# Mutating a minibinder against catechol 2,3-dioxygenase

Target, catechol 2,3-dioxygenase from Bradyrhizobium (possibly a single domain): MLDDAPLTIGIDRVGLAVRDVALSRDFFCECLGWRTVEENQGYPAAFVSDGGGIVTLWQVEGLANCVPFNHRNNVGLRHLALKVANLGALEALHTRAAAWPGTVIELAPRRSSKGTKMRFMVREPGGTRIEFTCMAPAQ

Starting minibinder, 67 residues: GSFNAEAFRTPSPEFLRKVLRRHRKYGTAEDLREVREALKERKDGPEFIREVERIIEEVEAREAAAQ

Co-folded model of the target and the binder:
């Protein structure tokens, strides 16, 4: 009986179009500690995972004419949010991201508006917007 | 905030080597001079400062060639 259960059981993967697949892959793998997973595409792409999910990174086809990521004016993704284990891990990751070339810190670590999460936001070197979040400590 | 070289004061030596290697390829000489100053606050700073000074020379040459 499936009468009230959702017909889907989770996000399988998220595809990101990026300006430079190698730059984004290296951000995910070398800054965030993700790993490349099997790649079997004839199209320029990289598949990366942290063990909990898959992000697929796809080279924009027309770099000279590509539309920049704009979470305010483009229909589509505002950000991809990734879970981080705790505040200490979040702060350590923020330090790594801030040192990583081509990364822009768009929101420094802060409490969410509802107060339940700590988060920060980056624009990663391939041009997409990534949020990192964890449970906020009790106050 | 804005870009802050303080991010280079705390990472492990292993991560710092990785990120400096990337700045060698993708960074700017201006940013690397700020990094050099921040490294002075680390106990292992002299080793990394020597490396950054070599990287600055390489990046300056690349920037000049691109003019």
């Amino acid at each position: 009986m499936l009468d009230d259960a959702p017909l889907t059981i989770g996000i399988d993967r998220v595809g990101l179009a990026v300006r430079d697949v190698a730059l984004s892959r290296d951000f995910f793998c070398e800054c965030l500690g993700w790993r490349t997973v099997e790649e079997n595409q004839g199209y320029p792409a990289a598949f990366v995972s942290d063990g909990g999910g898959i992000v697929t990174l796809w080279q924009v086809e027309g770099l000279a004419n590509c539309v920049p990521f704009n979470h305010r004016n483009n229909v589509g993704l505002r950000h991809l949010a990734l879970k981080v284990a705790n505040l200490g891990a979040l702060e350590a990751l923020h330090t790594r991201a801030a040192a990583w070339p081509g990364t822009v810190i768009e929101l420094a670590p802060r409490r969410s508006s509802k107060g339940t999460k700590m988060r920060f936001m980056v624009r990663e070197p391939g041009g997409t917007r990534i949020e990192f979040t964890c449970m906020a400590p009790a106050q | 905030g804005s870009f802050n070289a303080e991010a280079f004061r705390t990472p492990s030596p292993e991560f710092l080597r990785k990120v400096l290697r990337r700045h060698r390829k993708y960074g700017t000489a201006e940013d690397l001079r700020e990094v050099r100053e921040a490294l002075k606050e680390r106990k292992d700073g002299p080793e990394f400062i020597r490396e950054v000074e070599r990287i600055i020379e390489e990046v300056e040459a690349r920037e000049a060639a691109a003019q």

The site comprises the target's helical residues Leu23, Asp26, Glu30, Cys31, Thr95, Arg96, Ala98 and Ala99, along with Trp100 and Pro101 in a loop. The binder approaches it with its first two helices and their neighboring loops.

All structures here are computed, and every statement about binding comes from a prediction rather than a measurement. Each round mutates the reference, meaning the best design so far.

## Round 1: K18F/H23R

In the binder's second helix, Lys18 forms a salt bridge and a backbone hydrogen bond with target Glu30 and lies against target Trp100. Binder His23 hydrogen-bonds to the backbone of target Ala99 and touches Pro101.

If tested, K18F/H23R is predicted to come out far behind the reference. No reliable placement emerges for it. Phenylalanine cannot pair with an acid, and arginine may fit poorly in the histidine's place, but their effects cannot be separated. The starting design remains the reference.

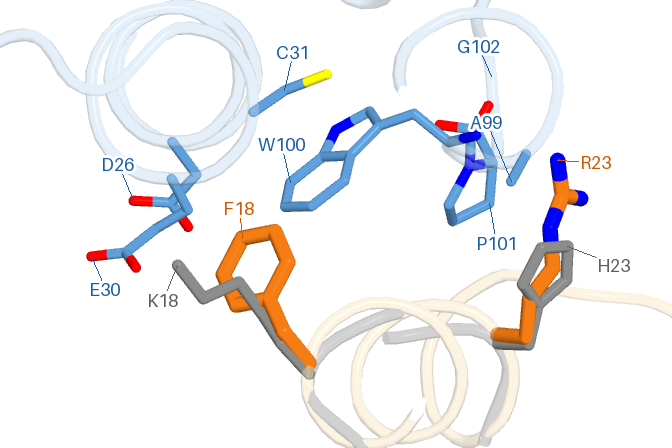
K18F/H23R overlaid on the reference pose near target Glu30, Ala99, Trp100 and Pro101, with old side chains gray, new ones orange and target residues blue. The close-ups each come from a single predicted structure, whose polar contacts are dashed; only those that persist from model to model count as bonds in the text.

## Round 2: R22A/D31K

Binder Arg22, in the second helix, forms a salt bridge with target Asp26 and rests against Trp100 and Pro101. Binder Asp31, in the third helix, has no lasting target contact.

The R22A/D31K variant is predicted to bind better and becomes the reference. Ala22 still meets target Trp100 and Pro101, while binder Lys25 takes over the bridge to Asp26. Binder Asn4 reaches target Ala98, and binder Lys18 keeps its bridge to Glu30 but loses the backbone hydrogen bond. Alanine may let the helix settle more comfortably. Lys31 makes no steady contact but could help offset the target's acids, so neither mutation gets sole credit.

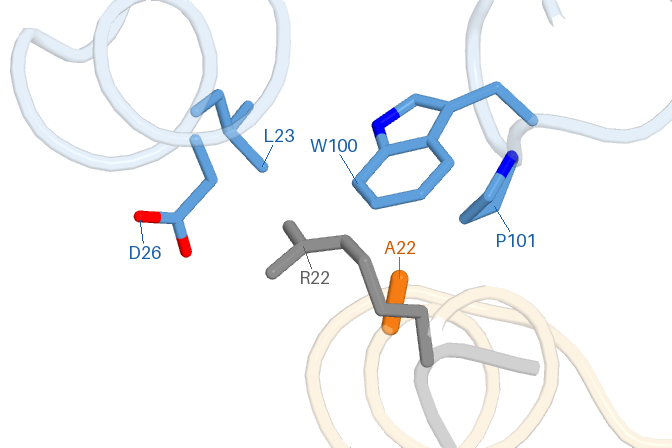
R22A beside target Leu23, Asp26, Trp100 and Pro101.

## Round 3: K18V/A22D

Binder Lys18 pairs with target Glu30, and binder Ala22 sits against target Trp100 and Pro101.

K18V/A22D yields a far looser binder in the prediction and is dropped. The complex has no dependable pose. Valine cannot form the salt bridge, and aspartate brings negative charge to a nonpolar patch near target Asp26. Either could be responsible.

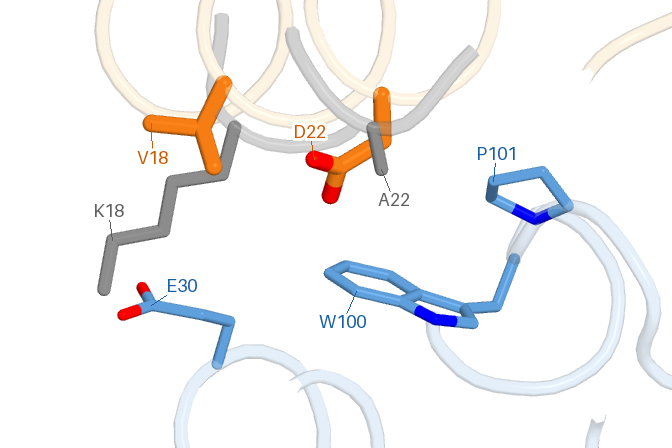
K18V/A22D with target Glu30, Trp100 and Pro101.

## Round 4: P11L

Binder Pro11, in the loop between the first two helices, touches target Thr95.

With P11L in place, the binder outperforms the reference in predicted binding, and the mutation is carried forward. Leu11 contacts both Thr95 and Arg96 of the target, and binder Ala7 now meets Thr95 too. Leucine probably covers more of their nonpolar carbons than the compact proline ring does, and it may also free the loop to adjust.

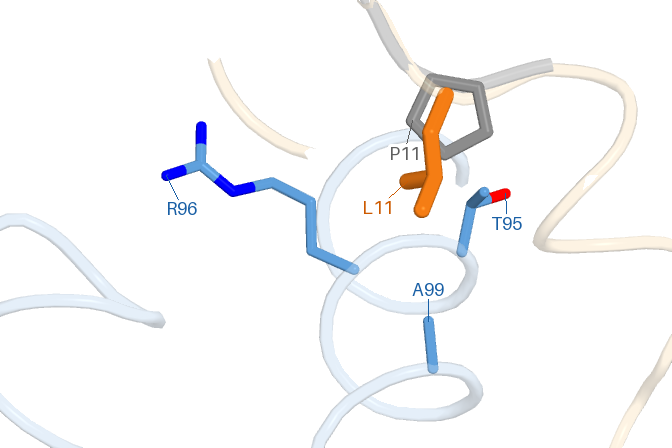
P11L near target Thr95, Arg96 and Ala99.

## Round 5: G1R/V19I

Gly1, at the binder's N-terminus, has no steady target contact. Val19, in its second helix, lies against target Ala99 and Trp100.

For G1R/V19I, the computed effect on complex formation is essentially nil, and the reference stands. Ile19 keeps valine's partners, and Arg1 finds none. Binder Ser2 gains a backbone hydrogen bond to target Ile105 and binder Phe3 reaches Ala99, but binder Leu11 leaves Thr95 and Arg96. These gains and losses may cancel.

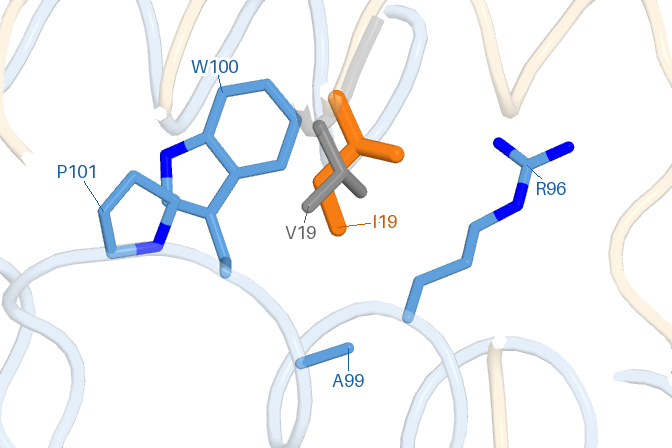
V19I among target Arg96, Ala99, Trp100 and Pro101.

## Round 6: F15T

Phe15, in the binder's second helix, nestles against target Cys31, Arg96 and Trp100.

With F15T, the binder is expected to bind less tightly, so the mutation is discarded. Thr15 reaches only target Arg96. Binder Leu11 loses its contact with that arginine, and binder Lys18 loses its bridge to Glu30. Threonine is probably too short and polar to cover the target's tryptophan ring.

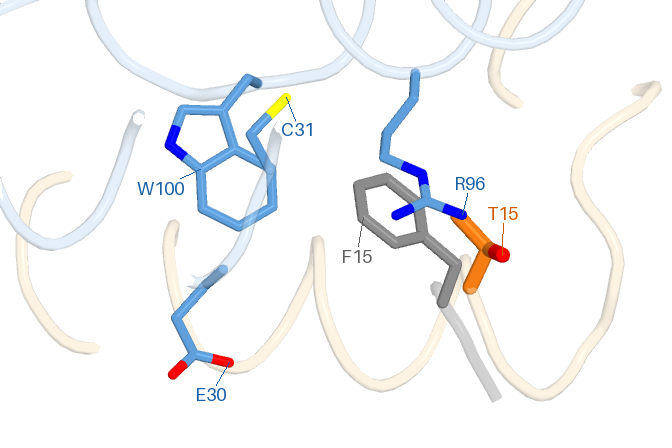
F15T facing target Glu30, Cys31, Arg96 and Trp100.

## Round 7: F8T/F15L

Phe8, in the binder's first helix, covers target Ala99, while binder Phe15 meets target Cys31, Arg96 and Trp100.

In a test, F8T/F15L should fall far behind the reference, according to the prediction. It cannot be placed with confidence and is not kept. Shrinking both aromatic side chains plausibly removes too much nonpolar surface, though this says little about leucine alone at position 15.

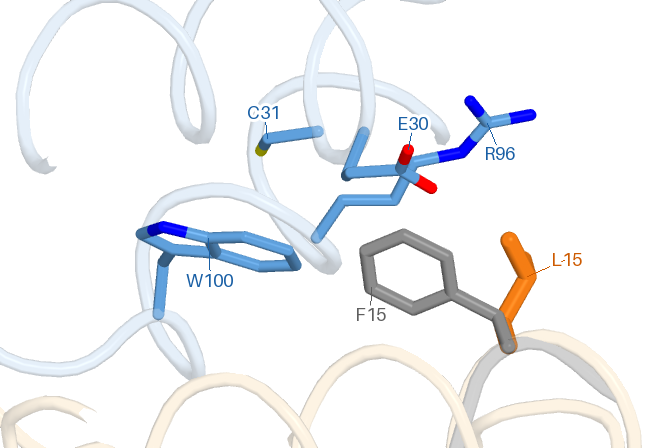
F15L with target Glu30, Cys31, Arg96 and Trp100.

## Round 8: F15Y

This mutation adds a hydroxyl to binder Phe15, whose ring contacts target Cys31, Arg96 and Trp100.

The F15Y variant is predicted to bind about the same, leaving the reference unchanged. Tyr15 keeps those partners and hydrogen-bonds to the backbone of target Arg96, while binder Leu11 loses touch with that residue. The new bond may only repay the cost of taking the hydroxyl out of water.

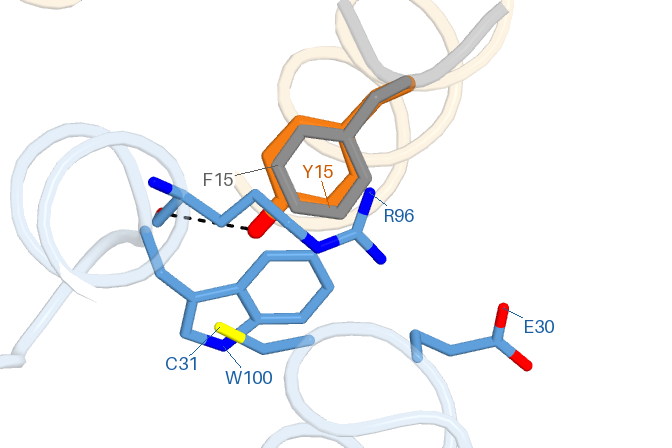
F15Y alongside target Glu30, Cys31, Arg96 and Trp100.

## Round 9: F3V/F15M

Binder Phe3, in the N-terminal loop, has no persistent target contact. Binder Phe15 again starts against target Cys31, Arg96 and Trp100.

Applied to this binder, F3V/F15M yields tighter predicted binding, and the variant becomes the reference. Val3 stays off the target. Met15 keeps target Arg96 and Trp100 but gives up Cys31, suggesting that neither the cysteine contact nor an aromatic ring is essential. Flexible methionine may mold itself well to the tryptophan, although F3V could also contribute.

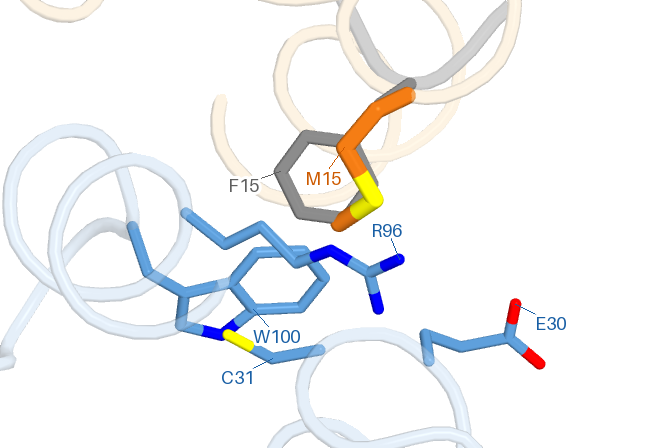
F15M near target Glu30, Cys31, Arg96 and Trp100.

## Round 10: V19I/A38G

Binder Val19 touches target Ala99 and Trp100. Ala38, in the binder's third helix, makes no steady contact with the target.

With V19I/A38G in place, the binder is predicted to underperform the reference and is set aside. Ile19 retains valine's partners, and Gly38 has none. Binder Lys31 gains a hydrogen bond to the backbone of target Ala98, while binder Asn4 and Ala7 leave that residue. Glycine tends to destabilize helices and V19I was tolerated in round 5, so A38G is the likelier cause, though it is not isolated.

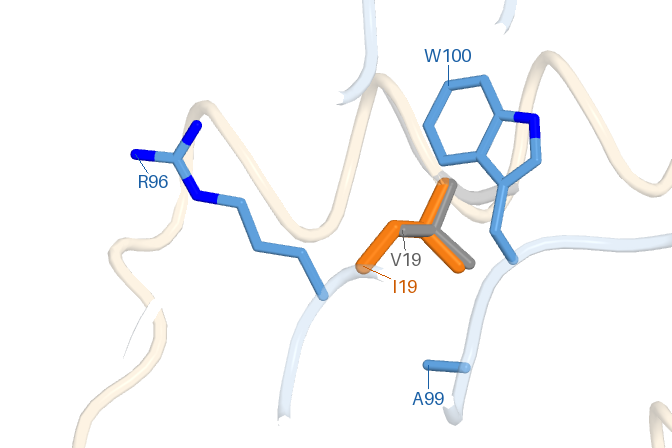
V19I beside target Arg96, Ala99 and Trp100.

## Round 11: G1S

The binder's terminal Gly1 has no lasting partner on the target.

G1S makes no appreciable difference to predicted complex formation, and the reference stays. Ser1 also stays clear of the target, as might be expected of a small polar residue at a free chain end.

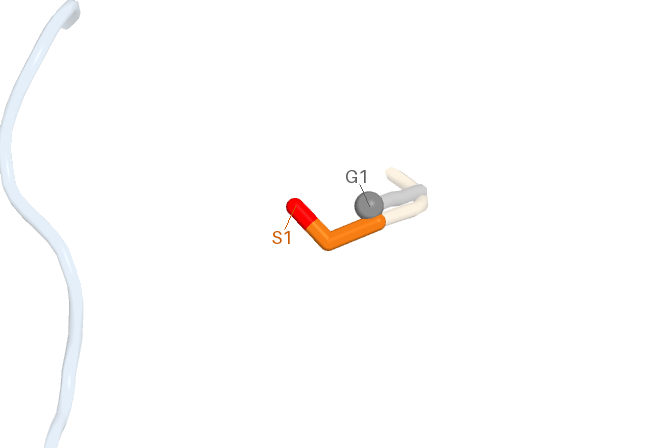
G1S, with no target residue close enough to draw.

## Round 12: K18D

This mutation reverses the charge of binder Lys18, the salt-bridge partner of target Glu30.

With K18D, the binder is expected to bind far less tightly, and lysine is retained. Asp18 instead touches target Arg96 and forms a salt bridge with it. The new pair evidently fails to compensate, probably because a short acid now sits near the negative Glu30. This single mutation also makes the loss of Lys18 a credible contributor in rounds 1 and 3.

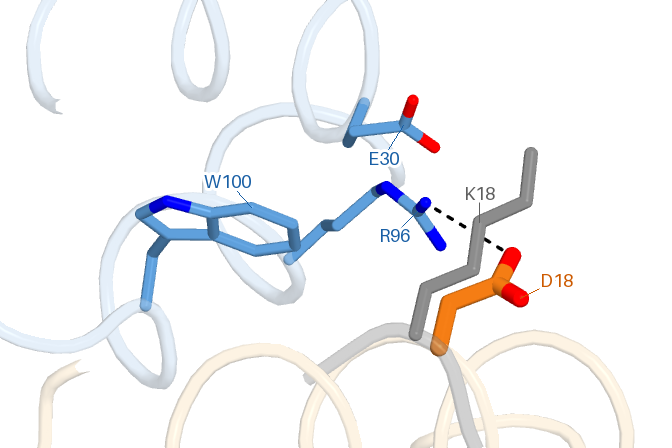
K18D among target Glu30, Arg96 and Trp100.

## Round 13: S2G

Ser2, in the binder's N-terminal loop, holds no steady contact with the target.

If tested, S2G is predicted to come out level with the reference, which is kept. Gly2 makes no contact either, so the serine side chain appears dispensable here.

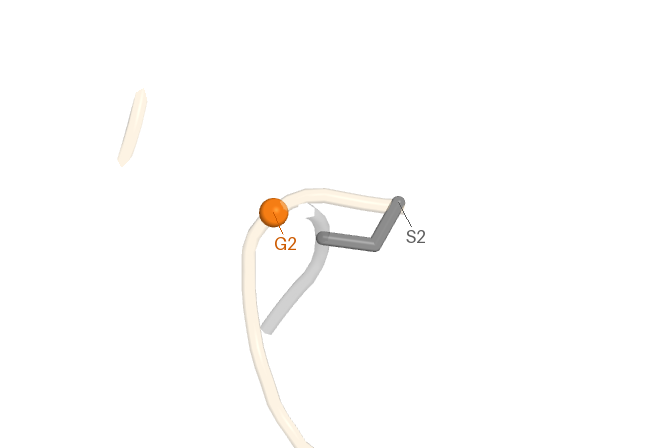
S2G, with no target residue within drawing range.

## Round 14: L16V/V19I

Both positions lie in the binder's second helix. Leu16 has no steady target contact, and Val19 rests against target Ala99 and Trp100.

The L16V/V19I variant binds about the same in the model and is not adopted. Val16 stays off the target, and Ile19 keeps valine's partners. Binder Val3 gains target Ala99, Lys18 touches Trp100, and Lys31 hydrogen-bonds to the Ala98 backbone. Meanwhile, binder Asn4 and Ala7 leave target Ala98, and Leu11 leaves Arg96. The interface seems to rearrange without net benefit.

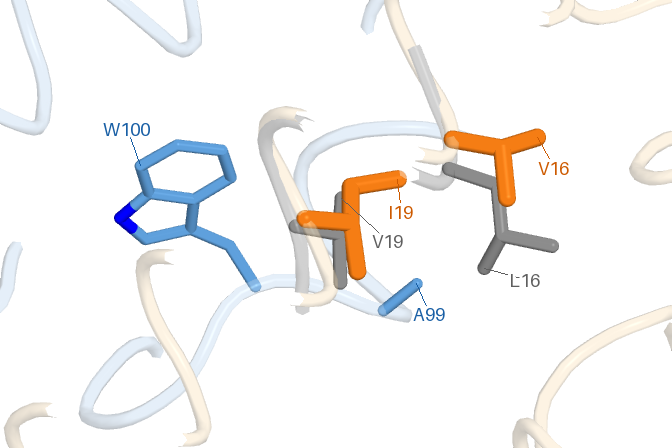
L16V/V19I with target Ala99 and Trp100.

## Round 15: S2G/L16V

Neither binder Ser2, in the terminal loop, nor binder Leu16, in the second helix, steadily touches the target.

S2G/L16V yields a looser binder in the prediction and is dropped. The new residues make no target contacts, so the interface offers no explanation. Valine is less favorable in a helix than leucine and might weaken the fold, but each mutation has already appeared in a neutral variant.

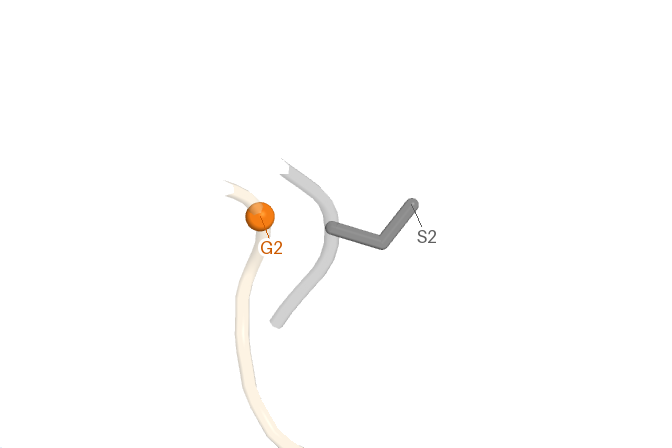
S2G, with no target residue near enough to show.

## Round 16: L11F

Leu11, in the binder's connecting loop, lies against target Thr95 and Arg96.

With L11F in place, the binder is predicted to underperform the reference by a wide margin, so leucine stays. Phe11 keeps both partners and adds target Ala99. However, binder Asn4 loses target Ala98, and binder Ala7 loses Thr95 and Ala98. The rigid, bulky ring may push the binder's first helix away from the surface.

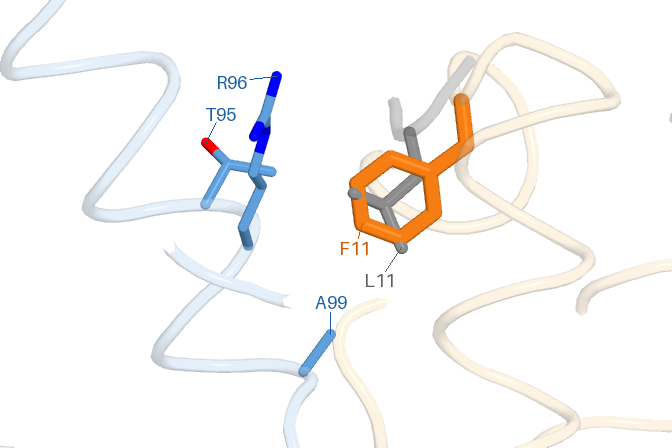
L11F against target Thr95, Arg96 and Ala99.

## Round 17: A22V/Y26F

Binder Ala22 contacts target Trp100 and Pro101. Tyr26, in the loop after the binder's second helix, leans on target Leu23.

For A22V/Y26F, the predicted consequence is a large loss of binding, and the reference stands. Both new side chains keep the old partners, so the contacts do not account for it. Valine's branching close to the backbone may crowd the helix, or the tyrosine hydroxyl may matter.

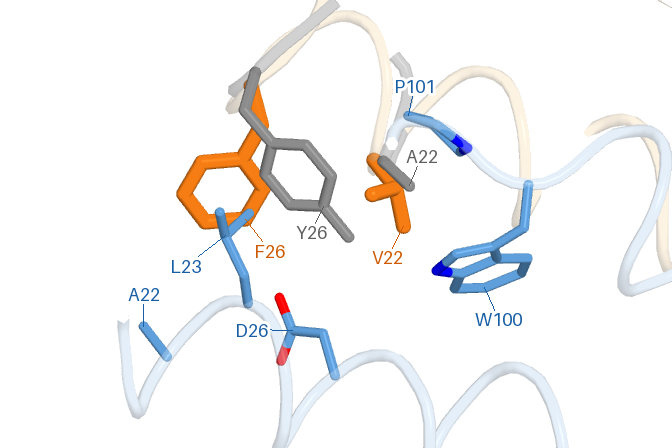
A22V/Y26F near target Ala22, Leu23, Asp26, Trp100 and Pro101.

## Round 18: S2G/T10A

Binder Ser2 has no steady target contact, and Thr10, in the binder's first helix, only grazes target Thr95.

With S2G/T10A, the binder is expected to bind about as tightly, and the reference is unchanged. Gly2 stays off the target and Ala10 still just brushes Thr95, suggesting that both positions are peripheral.

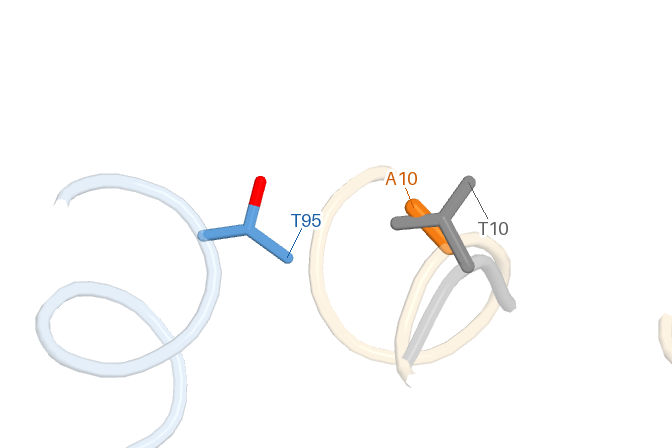
T10A next to target Thr95.

## The final design

The best design is the reference from round 9, carrying F3V/P11L/F15M/R22A/D31K. It is predicted to bind far better than the starting design, and its interface is modelled with confidence.

Final sequence: GSVNAEAFRTLSPEMLRKVLRAHRKYGTAEKLREVREALKERKDGPEFIREVERIIEEVEAREAAAQ

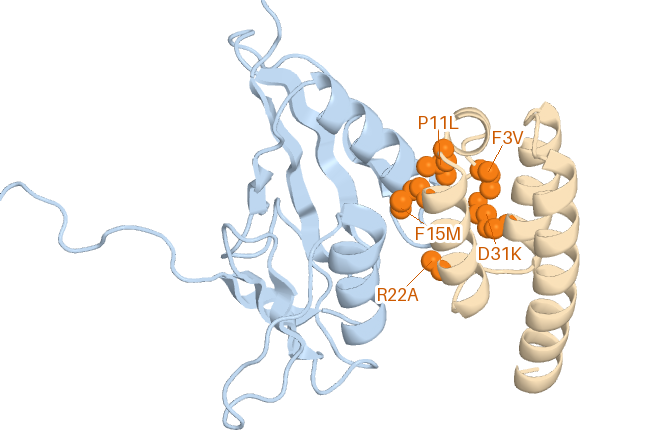
The whole final complex, with the target pale blue, the binder pale orange and side chains that differ from the start as orange spheres.

## What this target wants from a binder

The predictions favor nonpolar coverage of the target from Thr95 to Pro101, centered on Trp100. Binder position 15 suits a side chain long enough to reach that tryptophan: methionine, phenylalanine or tyrosine. Position 19 accepts valine or isoleucine, and position 22 does well with alanine. At position 11, leucine is favored over proline and phenylalanine for covering target Thr95 and Arg96.

Positive charge is favored opposite the target's acids, with binder Lys18 facing Glu30 and Lys25 facing Asp26. Binder Asn4, Ala7, Phe8, His23 and Tyr26 complete the modelled interface, though none is mutated alone.

The clearest things to avoid, by prediction, are aspartate at binder position 18, phenylalanine at 11 and threonine at 15. Aspartate or valine at 22 and glycine at 38 are suspect, on evidence from paired mutations only. The binder's first two residues offer little, and an added contact is worth having only if the surrounding interface can accommodate it.